# Mutations in an antibody Fv against a bleomycin resistance protein

The target is the bleomycin resistance protein from Bacteroidota.

Target sequence: MLTDIHPKLPMRDKAATKAYYVDQLGFSLFGSADYAGYLMVGLDQIQIHFFEYADLDPLENYGQVYIRTNAIDELYQSFLDRNIPIHPNAPLETKPWGQREFSVLDPDSNLLTFGQGS

Starting Fv, with VH and VL each numbered sequentially: VH: EVQLVESGGGVVQPGGSLRLSCAASGFTFSDSNMHWVRQAPGKGLEWVSVIYKDGRVKYYADSVKGRFSISRDDSKNSLYLQMNSLRTEDTALYYCAKEGLYKSPKTGQWYWFIDVWGQGTTVTVSS VL: QSVLTQPPSASGTPGQRVTISCSGSSSNVWIPFVNWYQQLPGTAPKLLIYSNNKRPSGVPDRFSGSKSGTSASLAISGLQSEDEADYYCAAEDINGREVFGGGTKLTVL

Predicted starting complex, target first:
């Protein structure tokens, strides 16, 4: 029986990724956090993992995740209050089918889209 | 044709206030993020602020944060910069600018840049 | 203070190739792309290169851009007298704010 899925995204610099997810986005370190070239973060019910790829070109990065939330308006306002950069083409918008979404880019241009059904 | 026309510049003493305006035409203003960029006499370009198309997301340069406020009125196709507690180092030509977008055909991700500039309005802060 | 460093001046003669460098500091390590702007004397800046190496419509193909790591370069081949201008690189910093280089004054001799 499958139980969980945890996306694995590339990172060029573990310290920069840690600063973004832990210090800015409010994730917590998960596990020992001592594995070289690897980082695990968690917040609420989700985990995101990172593998080191120092030669990554951010312009060629396909990394994306869709993160469901039950409080998207509060989450969006919290990102604005903390000056977390919102993707210029993805501020909070209600789609024609009722889904509300916004996106951010992490330091390696991984795309995080947050969404809530309306 | 995209046009951006700034106004509201002038001469003011330190500690004073000014409100800059930018009238936009030739594009769907409500679909574009908008910027202010300034240039002190004989100096280079300094980014000041951006407001996103949703009217809620705003960022400021550290040199102006807490003193300047960017806003927009999509019904009037207008961008504004309220400048308070002005200092002599705020003396500059202030440009209104429109953000452009590029979608990478390789990844489908969007990239952005300042694409069209107005001619600027001059602000002089002197005692 | 600019975190993008450009040489303050450059020069060449008509027909030559000139390059202008733009170097980032360690605070720009994650910036994925660099844009270039041309400012002719007494005029507003104009977009010259976007997303490292793309040319907007109307910019001649003798202008080219490249980026490697935290360093970027603007190249002008077949230099012409009308290319005499100030040139600025720009990038977004880690906080999503736009940053301009100090500018390079290009003189065509």
């Amino acid at each position: 029986m499958l139980t969980d899925i945890h996306p694995k995204l590339p990172m060029r610099d573990k310290a920069a990724t840690k600063a973004y997810y832990v210090d800015q986005l409010g994730f917590s370190l998960f596990g020992s956090a001592d594995y070289a070239g690897y980082l695990m973060v968690g917040l609420d019910q989700i985990q995101i993992h990172f593998f080191e790829y120092a030669d990554l070109d951010p312009l060629e990065n396909y990394g994306q995740v869709y993160i469901r939330t039950n409080a998207i308006d509060e989450l969006y306002q919290s990102f604005l209050d903390r000056n977390i950069p919102i993707h210029p083409n993805a501020p909070l918008e209600t789609k024609p089918w009722g889904q509300r979404e916004f996106s951010v880019l992490d330091p390696d241009s991984n795309l995080l889209t947050f969404g809530q059904g309306s | 044709e995209v046009q951006l026309v700034e106004s509201g510049g002038g001469v003011v003493q330190p500690g004073g206030s000014l409100r800059l305006s930018c009238a936009a035409s030739g594009f769907t203003f409500s679909d574009s993020n908008m910027h202010w960029v300034r240039q002190a006499p004989g100096k280079g370009l300094e980014w000041v602020s951006v407001i996103y198309k949703d009217g809620r997301v705003k960022y400021y340069a550290d040199s102006v944060k807490g003193r300047f406020s960017i806003s927009r009125d999509d019904s009037k196709n207008s961008l504004y910069l309220q400048m308070n507690s002005l200092r002599t180092e705020d003396t500059a030509l202030y440009y209104c600018a429109k953000e452009g977008l590029y979608k990478s055909p390789k990844t489908g991700q969007w990239y952005w840049f300042i694409d069209v500039w107005g001619q600027g309005t001059t602000v002089t802060v002197s005692s | 203070q600019s975190v993008l460093t450009q040489p303050p001046s450059a020069s060449g003669t008509p027909g030559q190739r000139v390059t202008i460098s733009c170097s980032g500091s360690s605070s720009n390590v994650w910036i994925p792309f660099v844009n270039w702007y041309q400012q002719l004397p007494g005029t507003a800046p104009k977009l010259l290169i976007y997303s490292n190496n793309k040319r907007p419509s109307g910019v001649p193909d003798r202008f080219s851009g490249s980026k490697s790591g935290t360093s970027a370069s603007l190249a002008i081949s077949g230099l012409q007298s009308e290319d005499e201008a100030d040139y600025y690189c720009a990038a977004e910093d880690i906080n999503g704010r736009e940053v301009f280089g100090g500018g390079t004054k290009l003189t065509v001799l």

All structures and effects on binding described here are computed predictions, not measurements.

## Variant 1: VL I94T

VL I94, in CDR-L3, only grazes target P85. The mutation replaces it with threonine, which is also branched but smaller and polar.

Binding is predicted to stay about the same, so the starting design remains the incumbent. VL T94 grazes the same proline. Elsewhere, VH T107 gains contact with target N61, while VH Y52 loses target H87 and VH Y59 loses target P85. VL position 94 probably lies too near the edge of the interface for this swap to matter much.

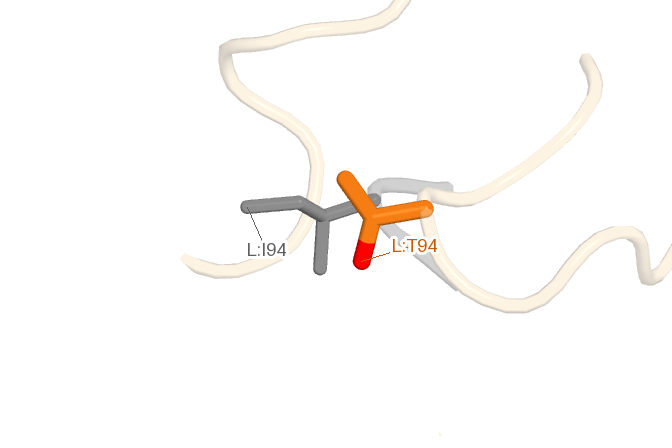
VL I94T, with the old side chain in gray and the new in orange; target residues, blue in the close-ups, are too distant to be drawn here. Each close-up shows one of several predicted models, with close polar atoms joined by dashes; some don't hold up in repeat predictions, and the text doesn't count them.

## Variant 2: VL S51A and VL I94T

VL S51, in CDR-L2, has no lasting contact with the target. Its mutation to alanine is paired with threonine in place of VL I94, which brushes target P85.

The pair is predicted to boost binding and becomes the incumbent. VL A51 also lacks a lasting contact, and VL T94 only skims target Q24 and P85. VH Y52 and VH W112 both lose contact with target H87. These contacts do not explain the gain. VL I94T is neutral alone, so the benefit may come from VL S51A or from the combination.

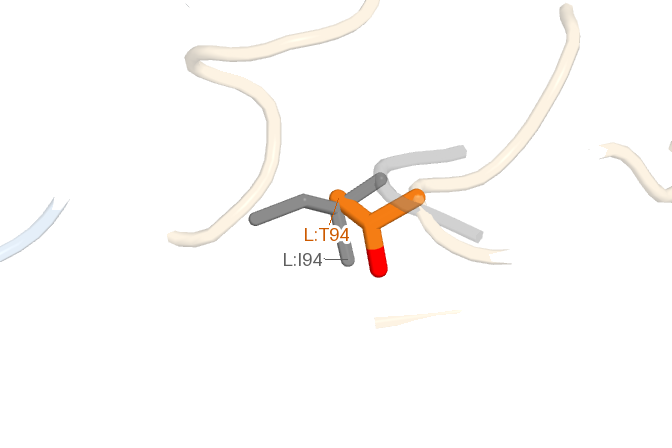
VL I94T, with no target residue near enough to be drawn.

## Variant 3: VH Y52F

VH Y52, in CDR-H2, rests against target I86 and P88 and hydrogen-bonds to the I86 backbone. Phenylalanine keeps the ring and removes the hydroxyl.

This mutation is predicted to diminish binding and is dropped. VH F52 still lies against target I86 and P88, but the hydrogen bond is gone. With those contacts preserved, the missing bond is the likely cause: a backbone group covered by a binder generally needs a polar partner to replace water.

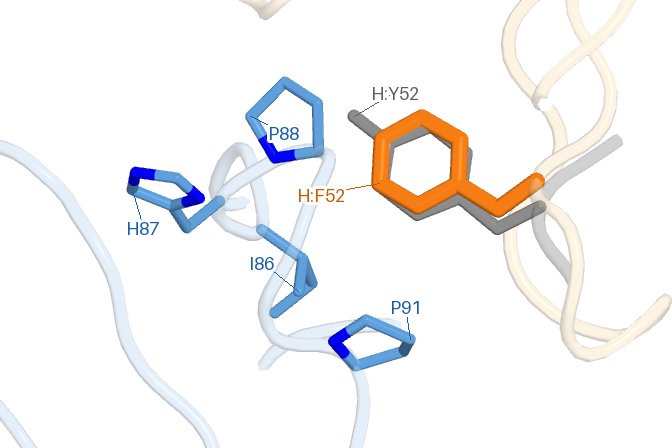
VH Y52F beside target I86, H87, P88 and P91.

## Variant 4: VH Y52D

Here a short, negatively charged aspartate replaces VH Y52, the tyrosine that bonds to the target I86 backbone and covers I86 and P88.

Predicted binding diminishes sharply, and the incumbent stays. The model cannot place this variant on the target reliably, so no new contacts can be described. Aspartate plausibly fails both to fill the ring's space and to reach the backbone, while bringing a charge to a largely nonpolar patch.

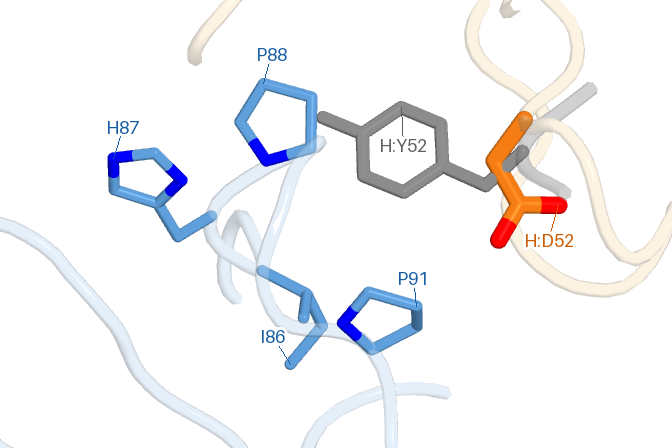
VH Y52D with target I86, H87, P88 and P91.

## Variant 5: VH L101F and VH Q109R

Both mutations put larger side chains in CDR-H3. VH L101 sits against target N89, and VH Q109 hydrogen-bonds to the backbone of target N61.

Together they are predicted to diminish binding, and neither is kept. VH F101 makes only glancing contact with target N89, and VH K53 loses its hydrogen bond to that residue. VH R109 bonds to the target backbone at N61 and S109. A poorer fit around target N89 may be responsible, though this variant does not separate the mutations.

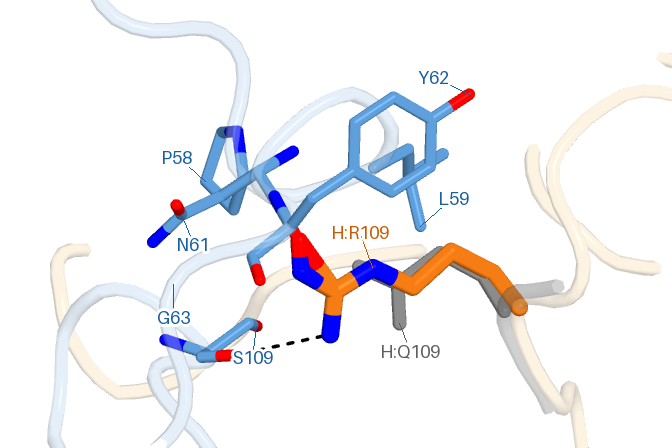
VH Q109R near target P58, L59, N61, Y62, G63 and S109.

## Variant 6: VH D54Y

VH D54, in CDR-H2, hydrogen-bonds to target Y76 and touches target P91. Tyrosine exchanges its charge for a longer, aromatic side chain.

The mutation is predicted to boost binding and joins the incumbent. VH Y54 gives up the bond to target Y76, lies against target P91 and E93, and hydrogen-bonds to E93. Aromatic rings often sit well on proline, which may explain the gain. Removing a negative charge near the target's glutamate may also help.

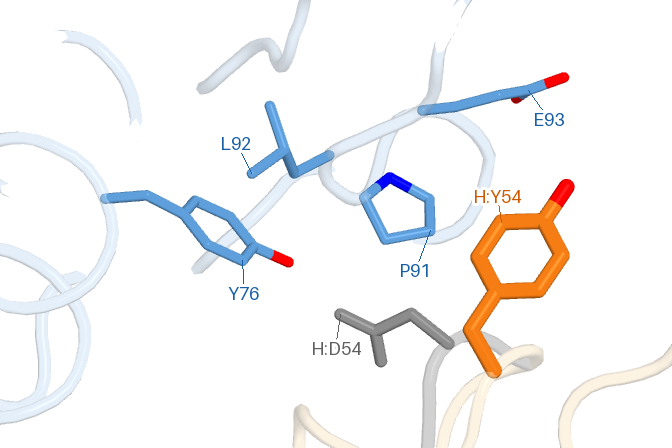
VH D54Y among target Y76, P91, L92 and E93.

## Variant 7: VH Y52E and VH R56H

In the incumbent's CDR-H2, VH Y52 contacts target I86, H87 and P88 and bonds to the I86 backbone. VH R56 lies along the target's helical Y76 and L80 and hydrogen-bonds to Q77. They become glutamate and histidine, respectively.

The prediction is greatly diminished binding, so the pair is discarded. VH E52 retains only target P88, and VH H56 only target Y76, although VH K53 now leans on target N89. Lost hydrogen bonds and nonpolar contact at both sites probably account for the decline, but each mutation's share is unknown.

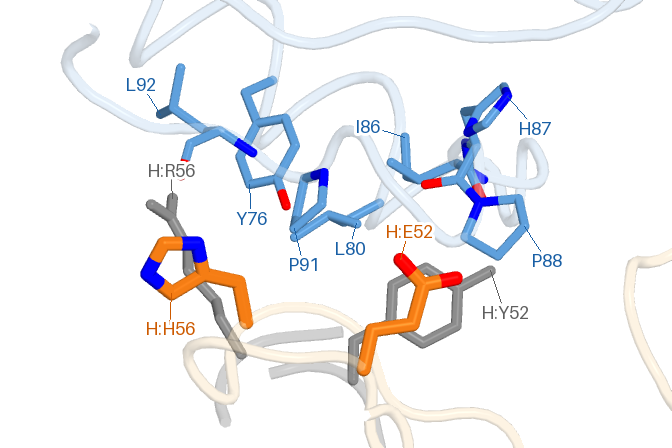
VH Y52E and VH R56H with target residues including Y76, L80, I86, H87 and P88.

## Variant 8: VL F33L

VL F33, in CDR-L1, rests on target L59. Leucine is smaller and has no ring, but is still hydrophobic.

Predicted binding is essentially unchanged, and the incumbent keeps its phenylalanine. VL L33 meets target L59 as well, which suggests that this contact does not depend on an aromatic ring.

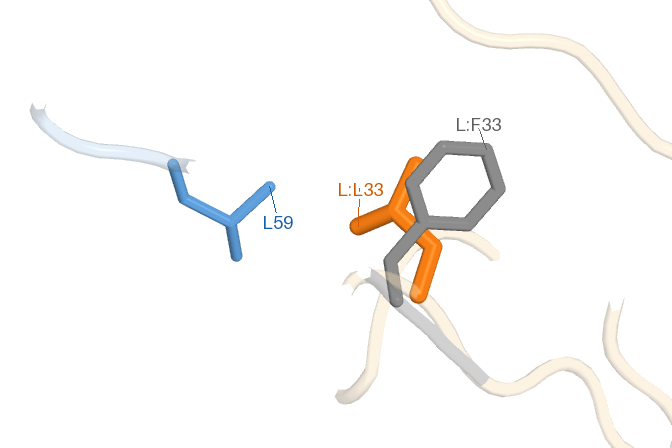
VL F33L next to target L59.

## Variant 9: VH N33F and VH Q109H

VH N33, in CDR-H1, hydrogen-bonds to the backbone of target P88. In the incumbent, VH Q109 bonds to the target backbone at N61 and S109. Each amide is replaced by a ring.

This combination is predicted to diminish binding severely and is not carried forward. VH F33 touches target P88 without a hydrogen bond. VH H109 keeps the bond to target S109, loses the one to N61, and contacts Q64 and L111.

Nearby, VH S104, K106 and T107 gain contacts with target L59, Y62 and N61, respectively, while VH Y54 no longer rests on target E93, nor VH L101 on target N89. The lost backbone bonds and added bulk are plausible causes, but neither mutation can be singled out.

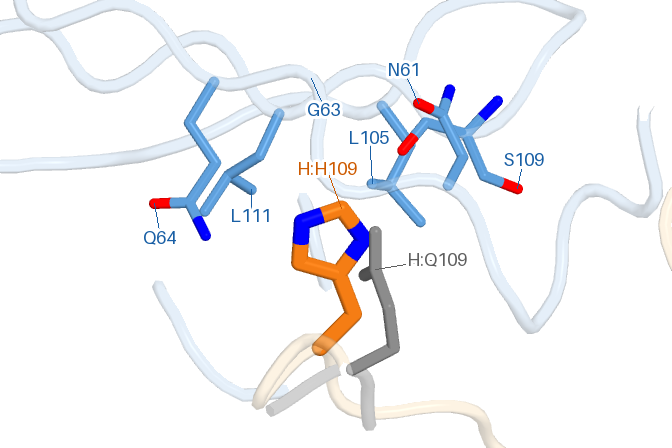
VH Q109H among target N61, G63, Q64, L105, S109 and L111.

## Variant 10: VH W110L and VL W30M

VH W110, in CDR-H3, lies against target H87 and N89, while VL W30, in CDR-L1, covers target P107. Both tryptophans give way to smaller hydrophobic residues.

Binding is predicted to diminish steeply, leaving the incumbent in place. VH L110 keeps target N89 but loses H87. VL M30 contacts target R12 and P107, and VL N52 picks up target L59. The smaller side chains probably cannot replace the broad, rigid faces of tryptophan, although either mutation could cause most of the loss.

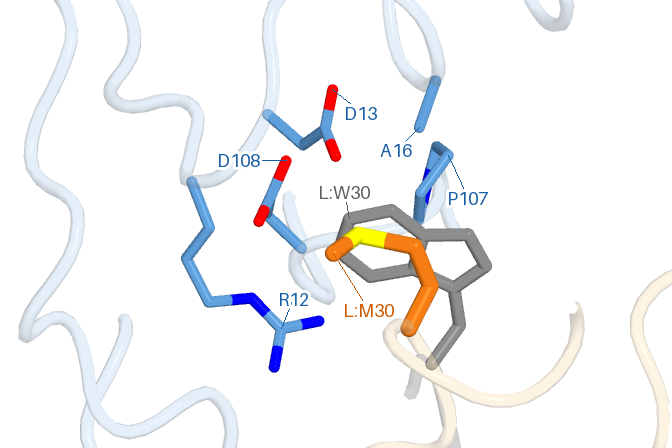
VL W30M beside target R12, D13, A16, P107 and D108.

## Variant 11: VH Q109R

VH Q109, which bonds to the backbone of target N61 and S109, now becomes arginine with no accompanying mutation.

The change is predicted to leave binding much as it is and is not adopted. VH R109 bonds to the target backbone at N61, Y62, G63 and S109 and rests against Y62. The cost of ordering a long, charged side chain and stripping its water may offset the added bonds. This result also points toward VH L101F as the liability in variant 5, though the incumbent has since changed.

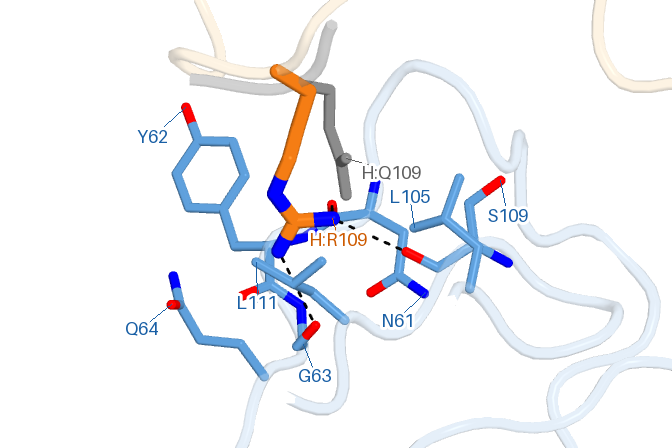
VH Q109R with target residues including N61, Y62, G63 and S109.

## Variant 12: VH K53S and VH Y111F

VH K53, in CDR-H2, leans on target P91, and VH Y111, in CDR-H3, on target L59. The mutations shorten the lysine to serine and remove the tyrosine's hydroxyl.

Computed binding is much diminished, and both are dropped. VH S53 has no stable contact, whereas VH F111 touches target L59, L105 and S109. VH R56 no longer lies along target Y76 and L80. VH W110 trades its packing against target H87 for a hydrogen bond from its own backbone, VH Y59 gains target P85, and VH S104 bonds to the target L59 backbone.

A loosened CDR-H2 is one plausible explanation, but a role for the missing hydroxyl cannot be excluded.

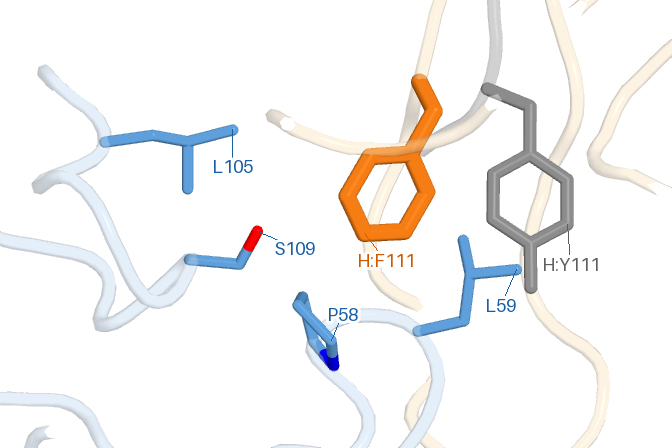
VH Y111F near target P58, L59, L105 and S109.

## Variant 13: VL E92W

VL E92, in CDR-L3, makes no persistent contact with the target. Tryptophan replaces its carboxylate with a large, uncharged ring system.

A boost in binding is predicted, making this variant the incumbent. VL W92 settles against target P85 and P88. The gain likely comes from covering these prolines with a flat, mostly nonpolar surface, which glutamate cannot offer.

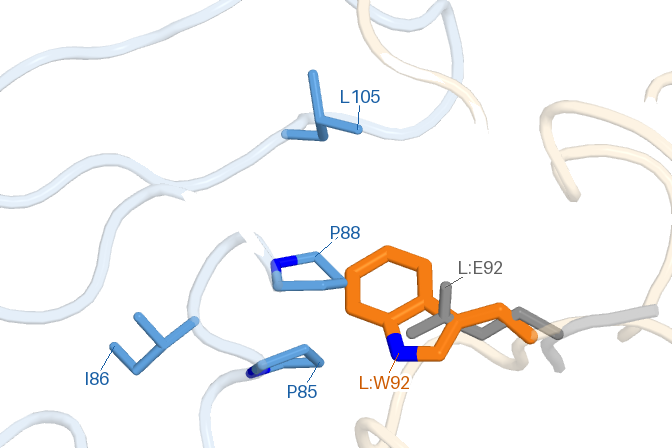
VL E92W with target P85, I86, P88 and L105.

## Variant 14: VH Y52L

VH Y52 contacts target I86, H87 and P88 and bonds to the I86 backbone. Leucine is hydrophobic but has neither ring nor hydroxyl.

The mutation is predicted to diminish binding, so the tyrosine stays. VL W30 loses target P107, VL W92 loses target P85, and VH L52 only brushes the tyrosine's former partners. VH K53 gains contact with target N89, and VL P32 with target P58 and L59, apparently without compensating. Taken together, the variants at VH position 52 suggest that it needs both the reach of the ring and the hydrogen bond at its tip.

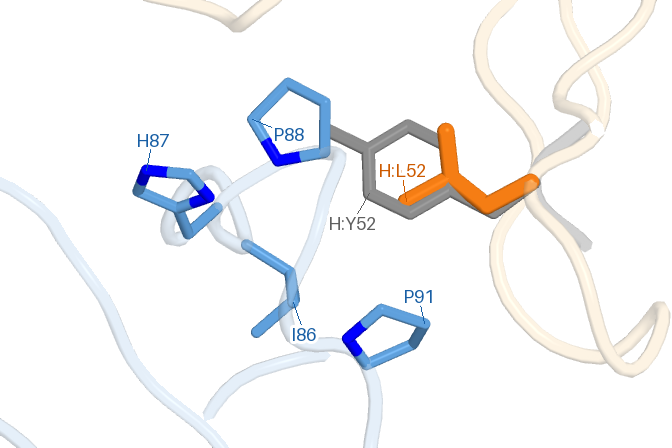
VH Y52L beside target I86, H87, P88 and P91.

## Final design: VH D54Y with VL S51A, E92W and I94T

Variant 13 is the best design overall. Its accumulated mutations are predicted to boost binding greatly over the start, and its interface is modelled with confidence.

Final sequences: VH: EVQLVESGGGVVQPGGSLRLSCAASGFTFSDSNMHWVRQAPGKGLEWVSVIYKYGRVKYYADSVKGRFSISRDDSKNSLYLQMNSLRTEDTALYYCAKEGLYKSPKTGQWYWFIDVWGQGTTVTVSS VL: QSVLTQPPSASGTPGQRVTISCSGSSSNVWIPFVNWYQQLPGTAPKLLIYANNKRPSGVPDRFSGSKSGTSASLAISGLQSEDEADYYCAAWDTNGREVFGGGTKLTVL

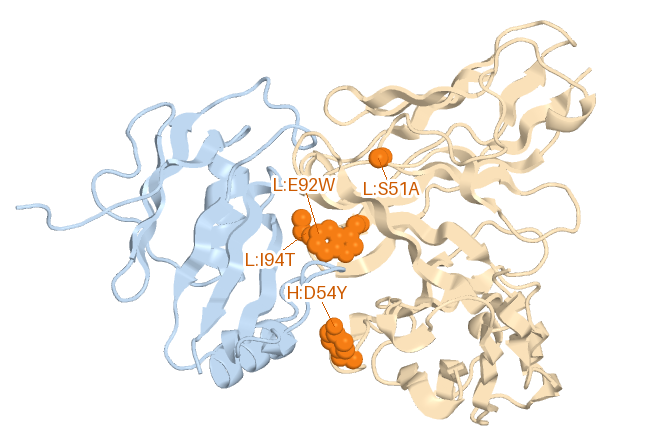
The final complex, with the target in pale blue, the binder in pale orange, and side chains that differ from the start as orange spheres.

## What the predictions favor

The predictions favor aromatic side chains along the target's proline-rich stretch from P85 to P91. The clearest cases are tyrosine at VH 52, which bonds to the target I86 backbone, tyrosine at VH 54 against target P91 and E93, and tryptophan at VL 92 over target P85 and P88. VH W110 and W112 also line this stretch, while VL W30 covers target P107.

Polar side chains that reach the target backbone accompany these rings: VH N33 at P88, VH Y59 at I84 and I86, and VH Q109 at N61 and S109. Long, basic side chains occupy VH 53 beside target N89 and P91, VH 56 along the target's helix, and VH 106 in a salt bridge with target E60. Support for keeping these residues, VH L101 and the original tryptophans is less direct, resting on modelled contacts or paired mutations.

Leucine at VL 33 and arginine at VH 109 are tolerated without predicted gain. The predictions argue against replacing VH Y52, especially with an acidic residue. More tentatively, they disfavor bulky rings at VH 33 and 101, shorter side chains at VH 53 and 56, and shrinking VH W110 and VL W30 together.